# Tuning a minibinder against a fungal BTB/POZ domain protein

The target was a BTB/POZ domain protein from Rhizoctonia solani AG-3, and the starting design was a 72-residue minibinder.

Target sequence, possibly one domain of the protein: MLSTEPDSTLFHPPTGGDLTLRASDGTEFKVHSLLLHIASSVFADMFQVGTNNHRVVDLAEDSQTLSLMLEHIYPVKSPTIDSFDKLESCLTVAQKYDIKGMMGNLDAELRCGAKSELVAGDPLRACVLADSFGLSEAGKVLARLVDWKTQLLTPEALTRLRTFPVEYVI

Starting design: MPSLPEFLLRYLRRRLRRFFKPRRILAIVEDPDSPFVFFYLETEGGNILIDGLTRREYRRVVREYRREVRRQ

A model of the two together, with the target as the first chain:
């Protein structure tokens, strides 16, 4: 019986962090508050309402999502996004915490979608996600990758298209 | 009848369940460029907790509050 390969390696920020982020699962990340302040208006606002005694910030996201968020904030190699669940988590956290740099990087990756095995494997799902996060130009690029003849022949695809802008369908 | 912030705190306690125990609201921040309304909370452990509700969810909770006020 093959064992499940451990693939969840959490990001370890460099030493010298002055702030602790605590995920919903209790995992703690010692981070650099200046990087959060620069990257996210939500964290910038948090620093204005908190007191000097607050050293721990609790967040509703799990450790996997926070790890991905931090990898996009820190000047490190971009994480591999190998599932649509991870992609949606990244888009959600980038939007929620107003991390414009992260959102811009995700937008650029989606626009290069033909080079991504994930996106190329289901460009309609990628297109719907991009549109739902307001990435309309990425959505248009991704729509050109979709095999619309095959998609329009299935009832599941028609359900997915009901909320989708008609101008994307050819 | 509780105030709107007290009602919101009760809602947030249910939403956050046993993982976080918010004690009070430090700030409610609405950013016109964000689809979220942000709550900066203090937990019973003395930490800051950040939680965001979508604007749709926030409006739904406020409407529920207003219905409760009318019943009183």
């Amino acid at each position: 019986m093959l064992s499940t390969e451990p693939d969840s390696t959490l990001f370890h920020p460099p030493t010298g962090g002055d702030l602790t982020l605590r995920a919903s699962d209790g995992t703690e990340f010692k981070v650099h508050s200046l990087l959060l302040h620069i990257a996210s208006s939500v964290f910038a606002d948090m620093f204005q309402v908190g007191t000097n005694n607050h050293r721990v910030v609790d967040l509703a996201e799990d450790s996997q999502t926070l790890s991905l968020m931090l990898e996009h904030i820190y000047p490190v190699k971009s994480p591999t996004i190998d599932s649509f669940d991870k992609l949606e988590s990244c888009l959600t956290v980038a939007q929620k915490y107003d991390i414009k740099g992260m959102m811009g990087n995700l937008d650029a990756e989606l626009r290069c979608g033909a080079k991504s095995e994930l996106v190329a494997g289901d460009p309609l799902r990628a297109c719907v996600l991009a549109d739902s996060f307001g990435l309309s130009e990425a959505g248009k690029v991704l729509a050109r990758l979709v095999d619309w003849k095959t998609q329009l022949l299935t009832p599941e695809a028609l359900t997915r298209l009901r909320t989708f802008p008609v101008e994307y369908v050819i | 009848m509780p105030s709107l912030p007290e009602f919101l705190l009760r809602y947030l306690r249910r939403r956050l369940r046993r993982f976080f125990k918010p004690r009070r609201i430090l700030a409610i921040v609405e950013d016109p460029d964000s689809p979220f309304v942000f709550f900066y909370l203090e937990t019973e452990g003395g930490n800051i907790l950040i939680d965001g509700l979508t604007r749709r969810e926030y409006r739904r909770v406020v409407r529920e509050y207003r219905r409760e006020v009318r019943r009183q």

The binder's third strand paired with a target strand through backbone hydrogen bonds to Val56 and Asp58. From the binder's second strand, Phe36, Phe38 and Tyr40 rested against target helices, while its loop residue Phe20 lay over target Asp58 and Leu59.

All structures and binding changes described here came from a computational model, not from experiment. Each variant was made from the baseline, the best design up to that point, and compared with it.

## 1. N47R

Binder Asn47, on the third strand, touched target Val56 and hydrogen-bonded to Asp58. Replacing it with arginine was predicted to weaken binding. The variant could not be placed reliably, so the cause was unclear, but a nearby acidic residue was evidently not enough to favor arginine.

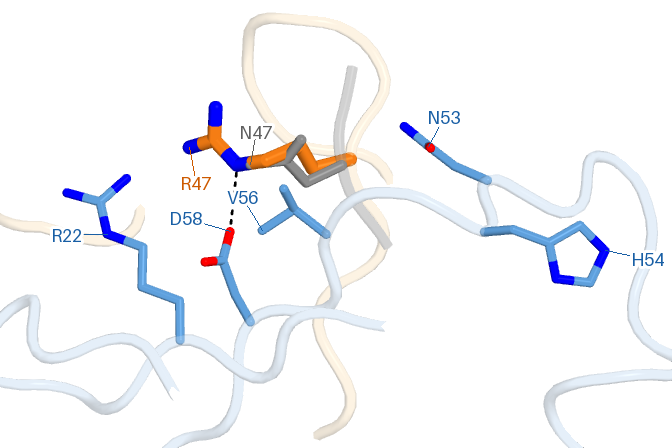
N47R near target Val56 and Asp58, with the old side chain in gray, the new one in orange and target residues in blue. Throughout, dashed lines are the polar contacts of just the one model drawn; the text follows the consensus of the predictions, so the two can differ.

## 2. P35H

Histidine replaced Pro35, a binder loop residue resting on target Gln95. The substitution was predicted to be harmless but no improvement, and proline stayed. Histidine kept the same contact, suggesting some tolerance at this position.

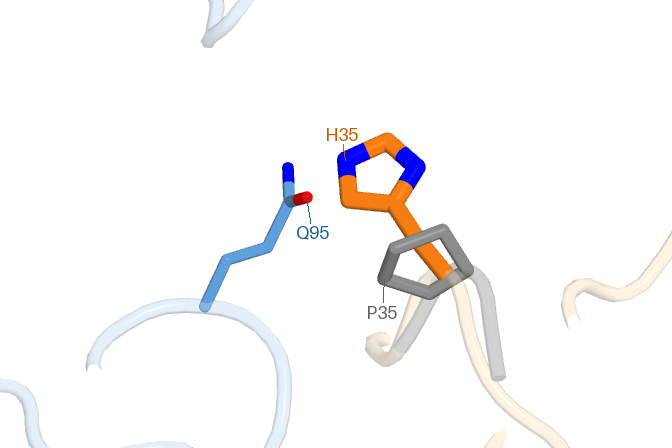
P35H beside target Gln95.

## 3. Y40L

Binder Tyr40 hydrogen-bonded to the backbone of target Val42 and lay against Asp45 and Met46. Leucine here was expected to hurt. No dependable binding geometry emerged, though the shorter side chain, lacking a hydroxyl, could not have made that hydrogen bond.

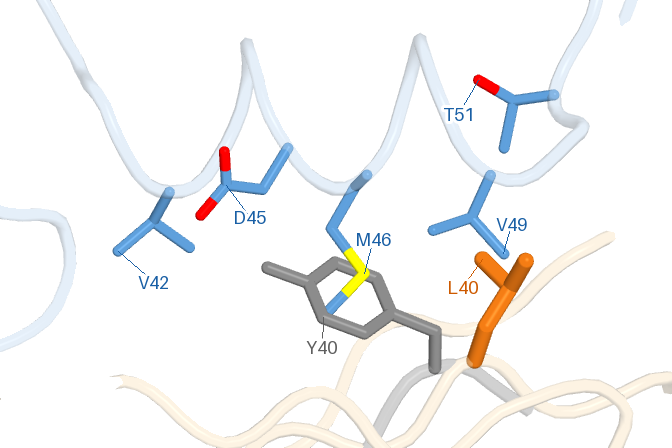
Y40L with target Val42, Asp45 and Met46.

## 4. S34K

Ser34, in a binder loop, had no consistent contact with the target. Lysine in its place was predicted to strengthen binding and entered the baseline. It hydrogen-bonded to target Ser41 and lay against Asp98, forming a salt bridge. Its length and positive charge probably let it engage partners beyond serine's reach.

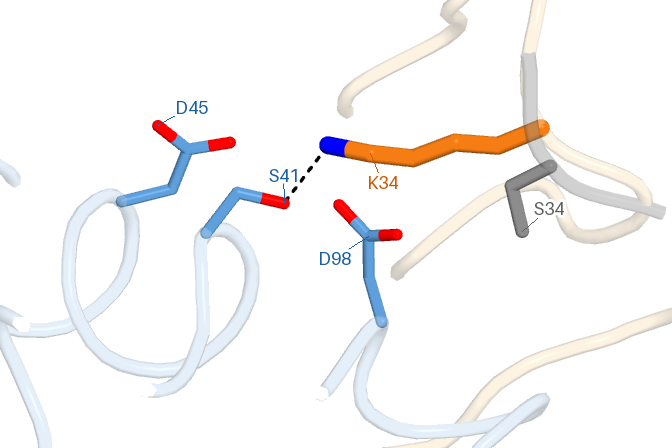
S34K with target Ser41 and Asp98.

## 5. F20Q

In the baseline, binder Phe20 covered target Asp58 and Ala60. A change to glutamine was computed to be unfavorable. Glutamine only grazed target Arg22 and Asp58. Elsewhere, binder Tyr40 lost its packing against target Val42, and binder Asn47 its hydrogen bond to target Asp58. The broad aromatic ring may have helped seat the surrounding interface.

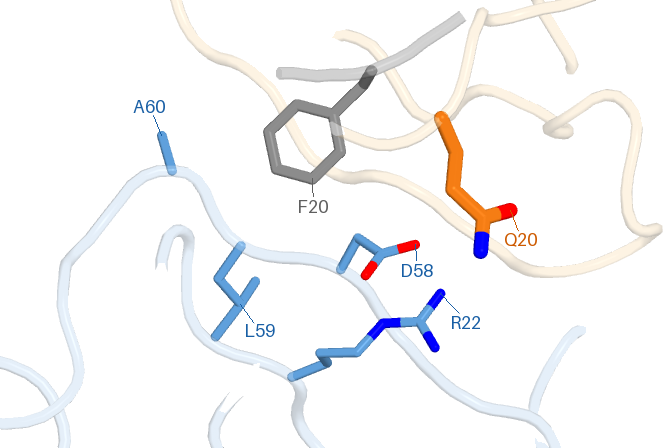
F20Q near target Arg22, Asp58 and Ala60.

## 6. F36W

Tryptophan replaced binder Phe36, which leaned on Gln95 and Lys96 in a target helix. Predicted binding was essentially unchanged, so the baseline stood. The larger ring added contact with target Thr92 and a hydrogen bond to Gln95. Losses elsewhere may have offset these gains: binder Lys34 stopped packing against target Asp98, and binder Tyr40 against target Val42 and Asp45.

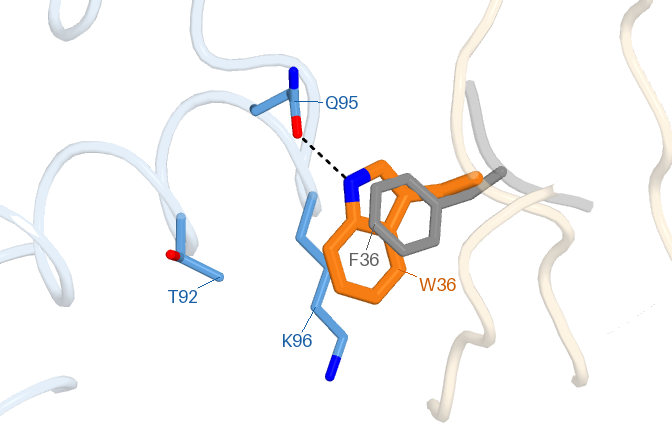
F36W against target Thr92, Gln95 and Lys96.

## 7. I48H

Binder Ile48, on the third strand, nestled against target Met46, His54 and Val57 while its backbone paired with Val56 and Asp58. Histidine was predicted to impair binding. Its placement was uncertain, but a polar ring plausibly suited this largely hydrophobic patch poorly.

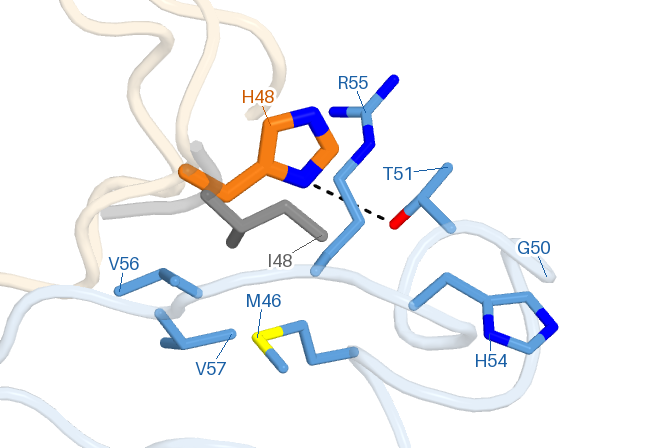
I48H among target Met46, His54 and Val57.

## 8. I48L

The same isoleucine, touching target Met46, His54 and Val57, was next changed to leucine. This substitution was predicted to improve binding and was carried forward.

Leucine kept those partners and the backbone pairing. New contacts appeared elsewhere: binder Phe20 met target Ser24, binder Phe38 met target Tyr97, and binder Asp51 formed a salt bridge with target Lys96, although binder Tyr40 lost its packing against target Val42. Leucine branches one carbon farther from the backbone than isoleucine, which may have let the whole sheet settle differently.

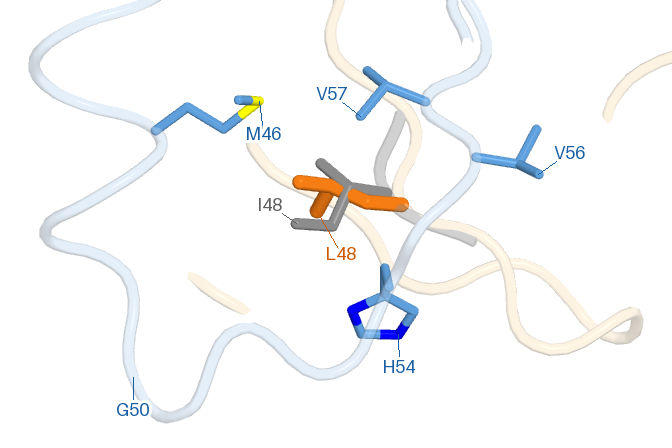
I48L among target Met46, His54 and Val57.

## 9. G46A

Binder Gly46, on the third strand, hydrogen-bonded through its backbone to target His54. Alanine was predicted to be very harmful, and the variant had no reliable modelled position. Possibly there was no room for a methyl group, or the backbone needed a conformation that glycine adopts more easily.

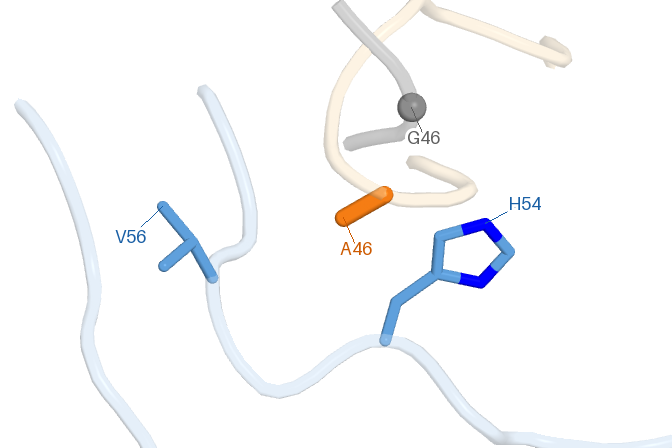
G46A laid onto the baseline's pose, near target His54 and Val56.

## 10. Y40W

Binder Tyr40 now contacted target Asp45, Met46 and Val49, and still hydrogen-bonded to the Val42 backbone. Tryptophan was expected to hurt severely. Its contacts could not be established, but the bulkier ring probably could not reproduce tyrosine's fit or hydrogen-bond geometry.

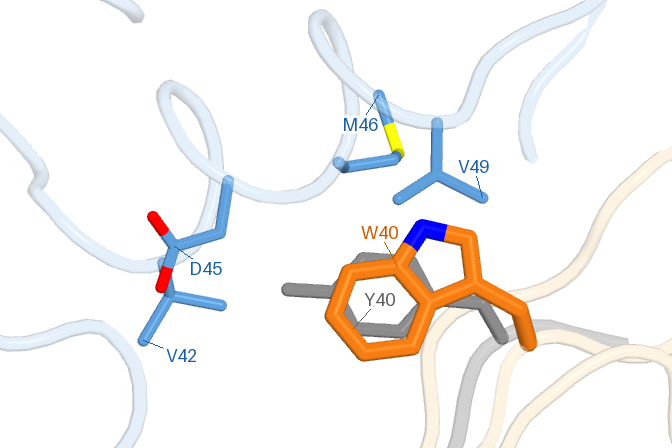
Y40W with target Val42, Asp45, Met46 and Val49.

## 11. K34S

Binder Lys34, which engaged target Ser41 and Asp98, was returned to serine. The reversal was predicted to weaken binding. Serine again found no lasting partner, and binder Phe38 and Asp51 lost their respective contacts with target Tyr97 and Lys96. This supported the idea that lysine anchored this side of the interface.

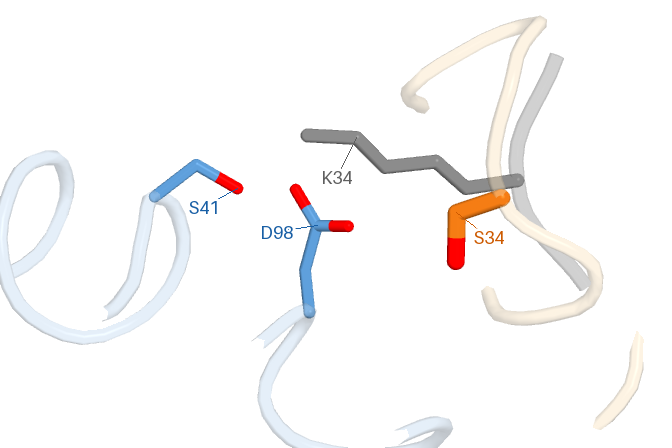
K34S with target Ser41 and Asp98.

## 12. Y40H

Histidine took the place of binder Tyr40, which bonded to the target's Val42 backbone and touched Asp45, Met46 and Val49. The change was computed to be strongly unfavorable, with no trustworthy arrangement of the complex. Together with the leucine and tryptophan variants, it suggested that neither hydrophobicity nor aromaticity sufficed without tyrosine's particular reach and hydroxyl.

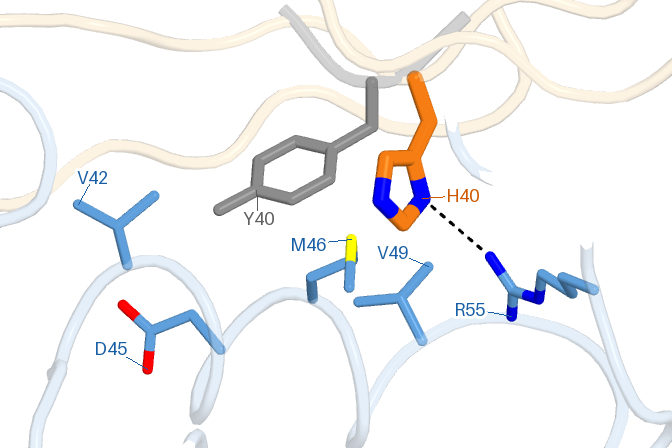
Y40H with target Val42, Asp45, Met46 and Val49.

## 13. T43H

Binder Thr43, on the second strand, only brushed target Asp58. Histidine was predicted to impair binding greatly. The variant's geometry was unresolved, and so marginal an original contact did not explain the loss. Threonine favors strands and may have supported the binder's own fold.

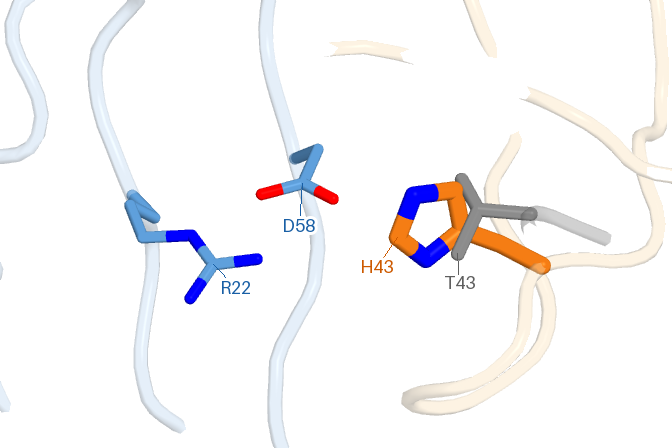
T43H laid onto the baseline's pose, near target Arg22 and Asp58.

## 14. F36W

Tryptophan was tried again in place of binder Phe36, which now rested only on target Lys96. This time it was expected to help, and it joined the baseline.

As before, it touched target Thr92, Gln95 and Lys96 and hydrogen-bonded to Gln95. Binder Ala27 and Tyr40 lost their respective packing against target Val49 and Asp45. The only sequence difference from variant 6 was I48L, so the seating with leucine may have made the larger ring worthwhile.

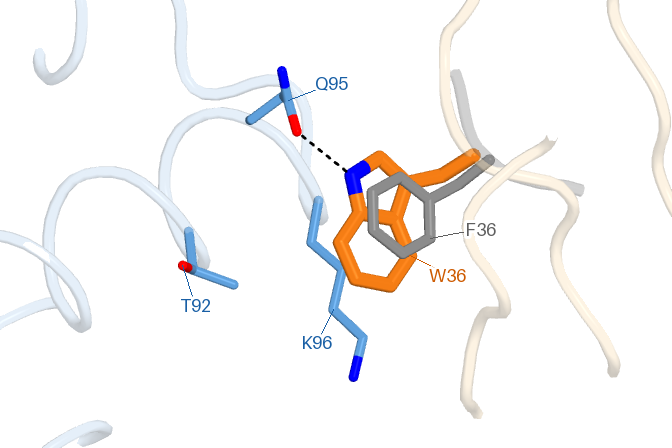
F36W beside target Thr92, Gln95 and Lys96.

## 15. I50V

Binder Ile50, on the third strand, contacted target Phe43, Met46 and Leu59 and paired with the Asp58 backbone. Trimming it to valine was computed to be favorable, and the substitution was kept.

Valine retained the pairing and touched target Met46, Val57 and Leu59. Binder Lys34 and Tyr40 regained packing against target Asp98 and Asp45, respectively, and binder Leu48 recovered a backbone hydrogen bond with target Val56, while binder Trp36 lost contact with target Thr92. The smaller side chain perhaps allowed the paired strands a closer fit.

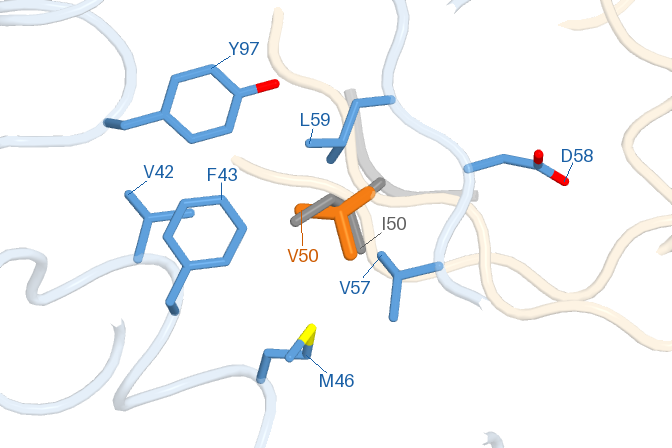
I50V among target Phe43, Met46, Val57 and Leu59.

## What this target wants from a binder

The best design combined S34K+F36W+I48L+I50V. Together these were predicted to strengthen binding greatly over the start, with a confidently modelled interface.

Final design: MPSLPEFLLRYLRRRLRRFFKPRRILAIVEDPDKPWVFFYLETEGGNLLVDGLTRREYRRVVREYRREVRRQ

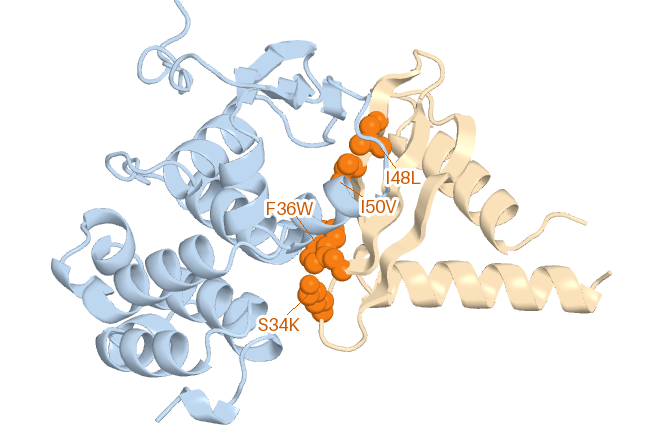
The final complex, with the target in pale blue, the binder in pale orange and side chains that differ from the start as orange spheres.

The predictions favored a binder strand paired with target Val56 and Asp58, presenting aliphatic side chains to target Met46 and Val57. Leucine at binder position 48 and valine at 50 each did better than isoleucine. Around that strand, they favored Tyr40 for its bond to the target's Val42 backbone, Phe20 for broad packing, and a long, positive Lys34 reaching target Asp98. Binder Trp36 helped at target Gln95 only once Leu48 was present. Binder Phe38 and Asp51 also contributed contacts but were never varied.

The predictions argued against replacing binder Tyr40, enlarging Gly46, or introducing histidine at 43 or 48, glutamine at 20 or arginine at 47.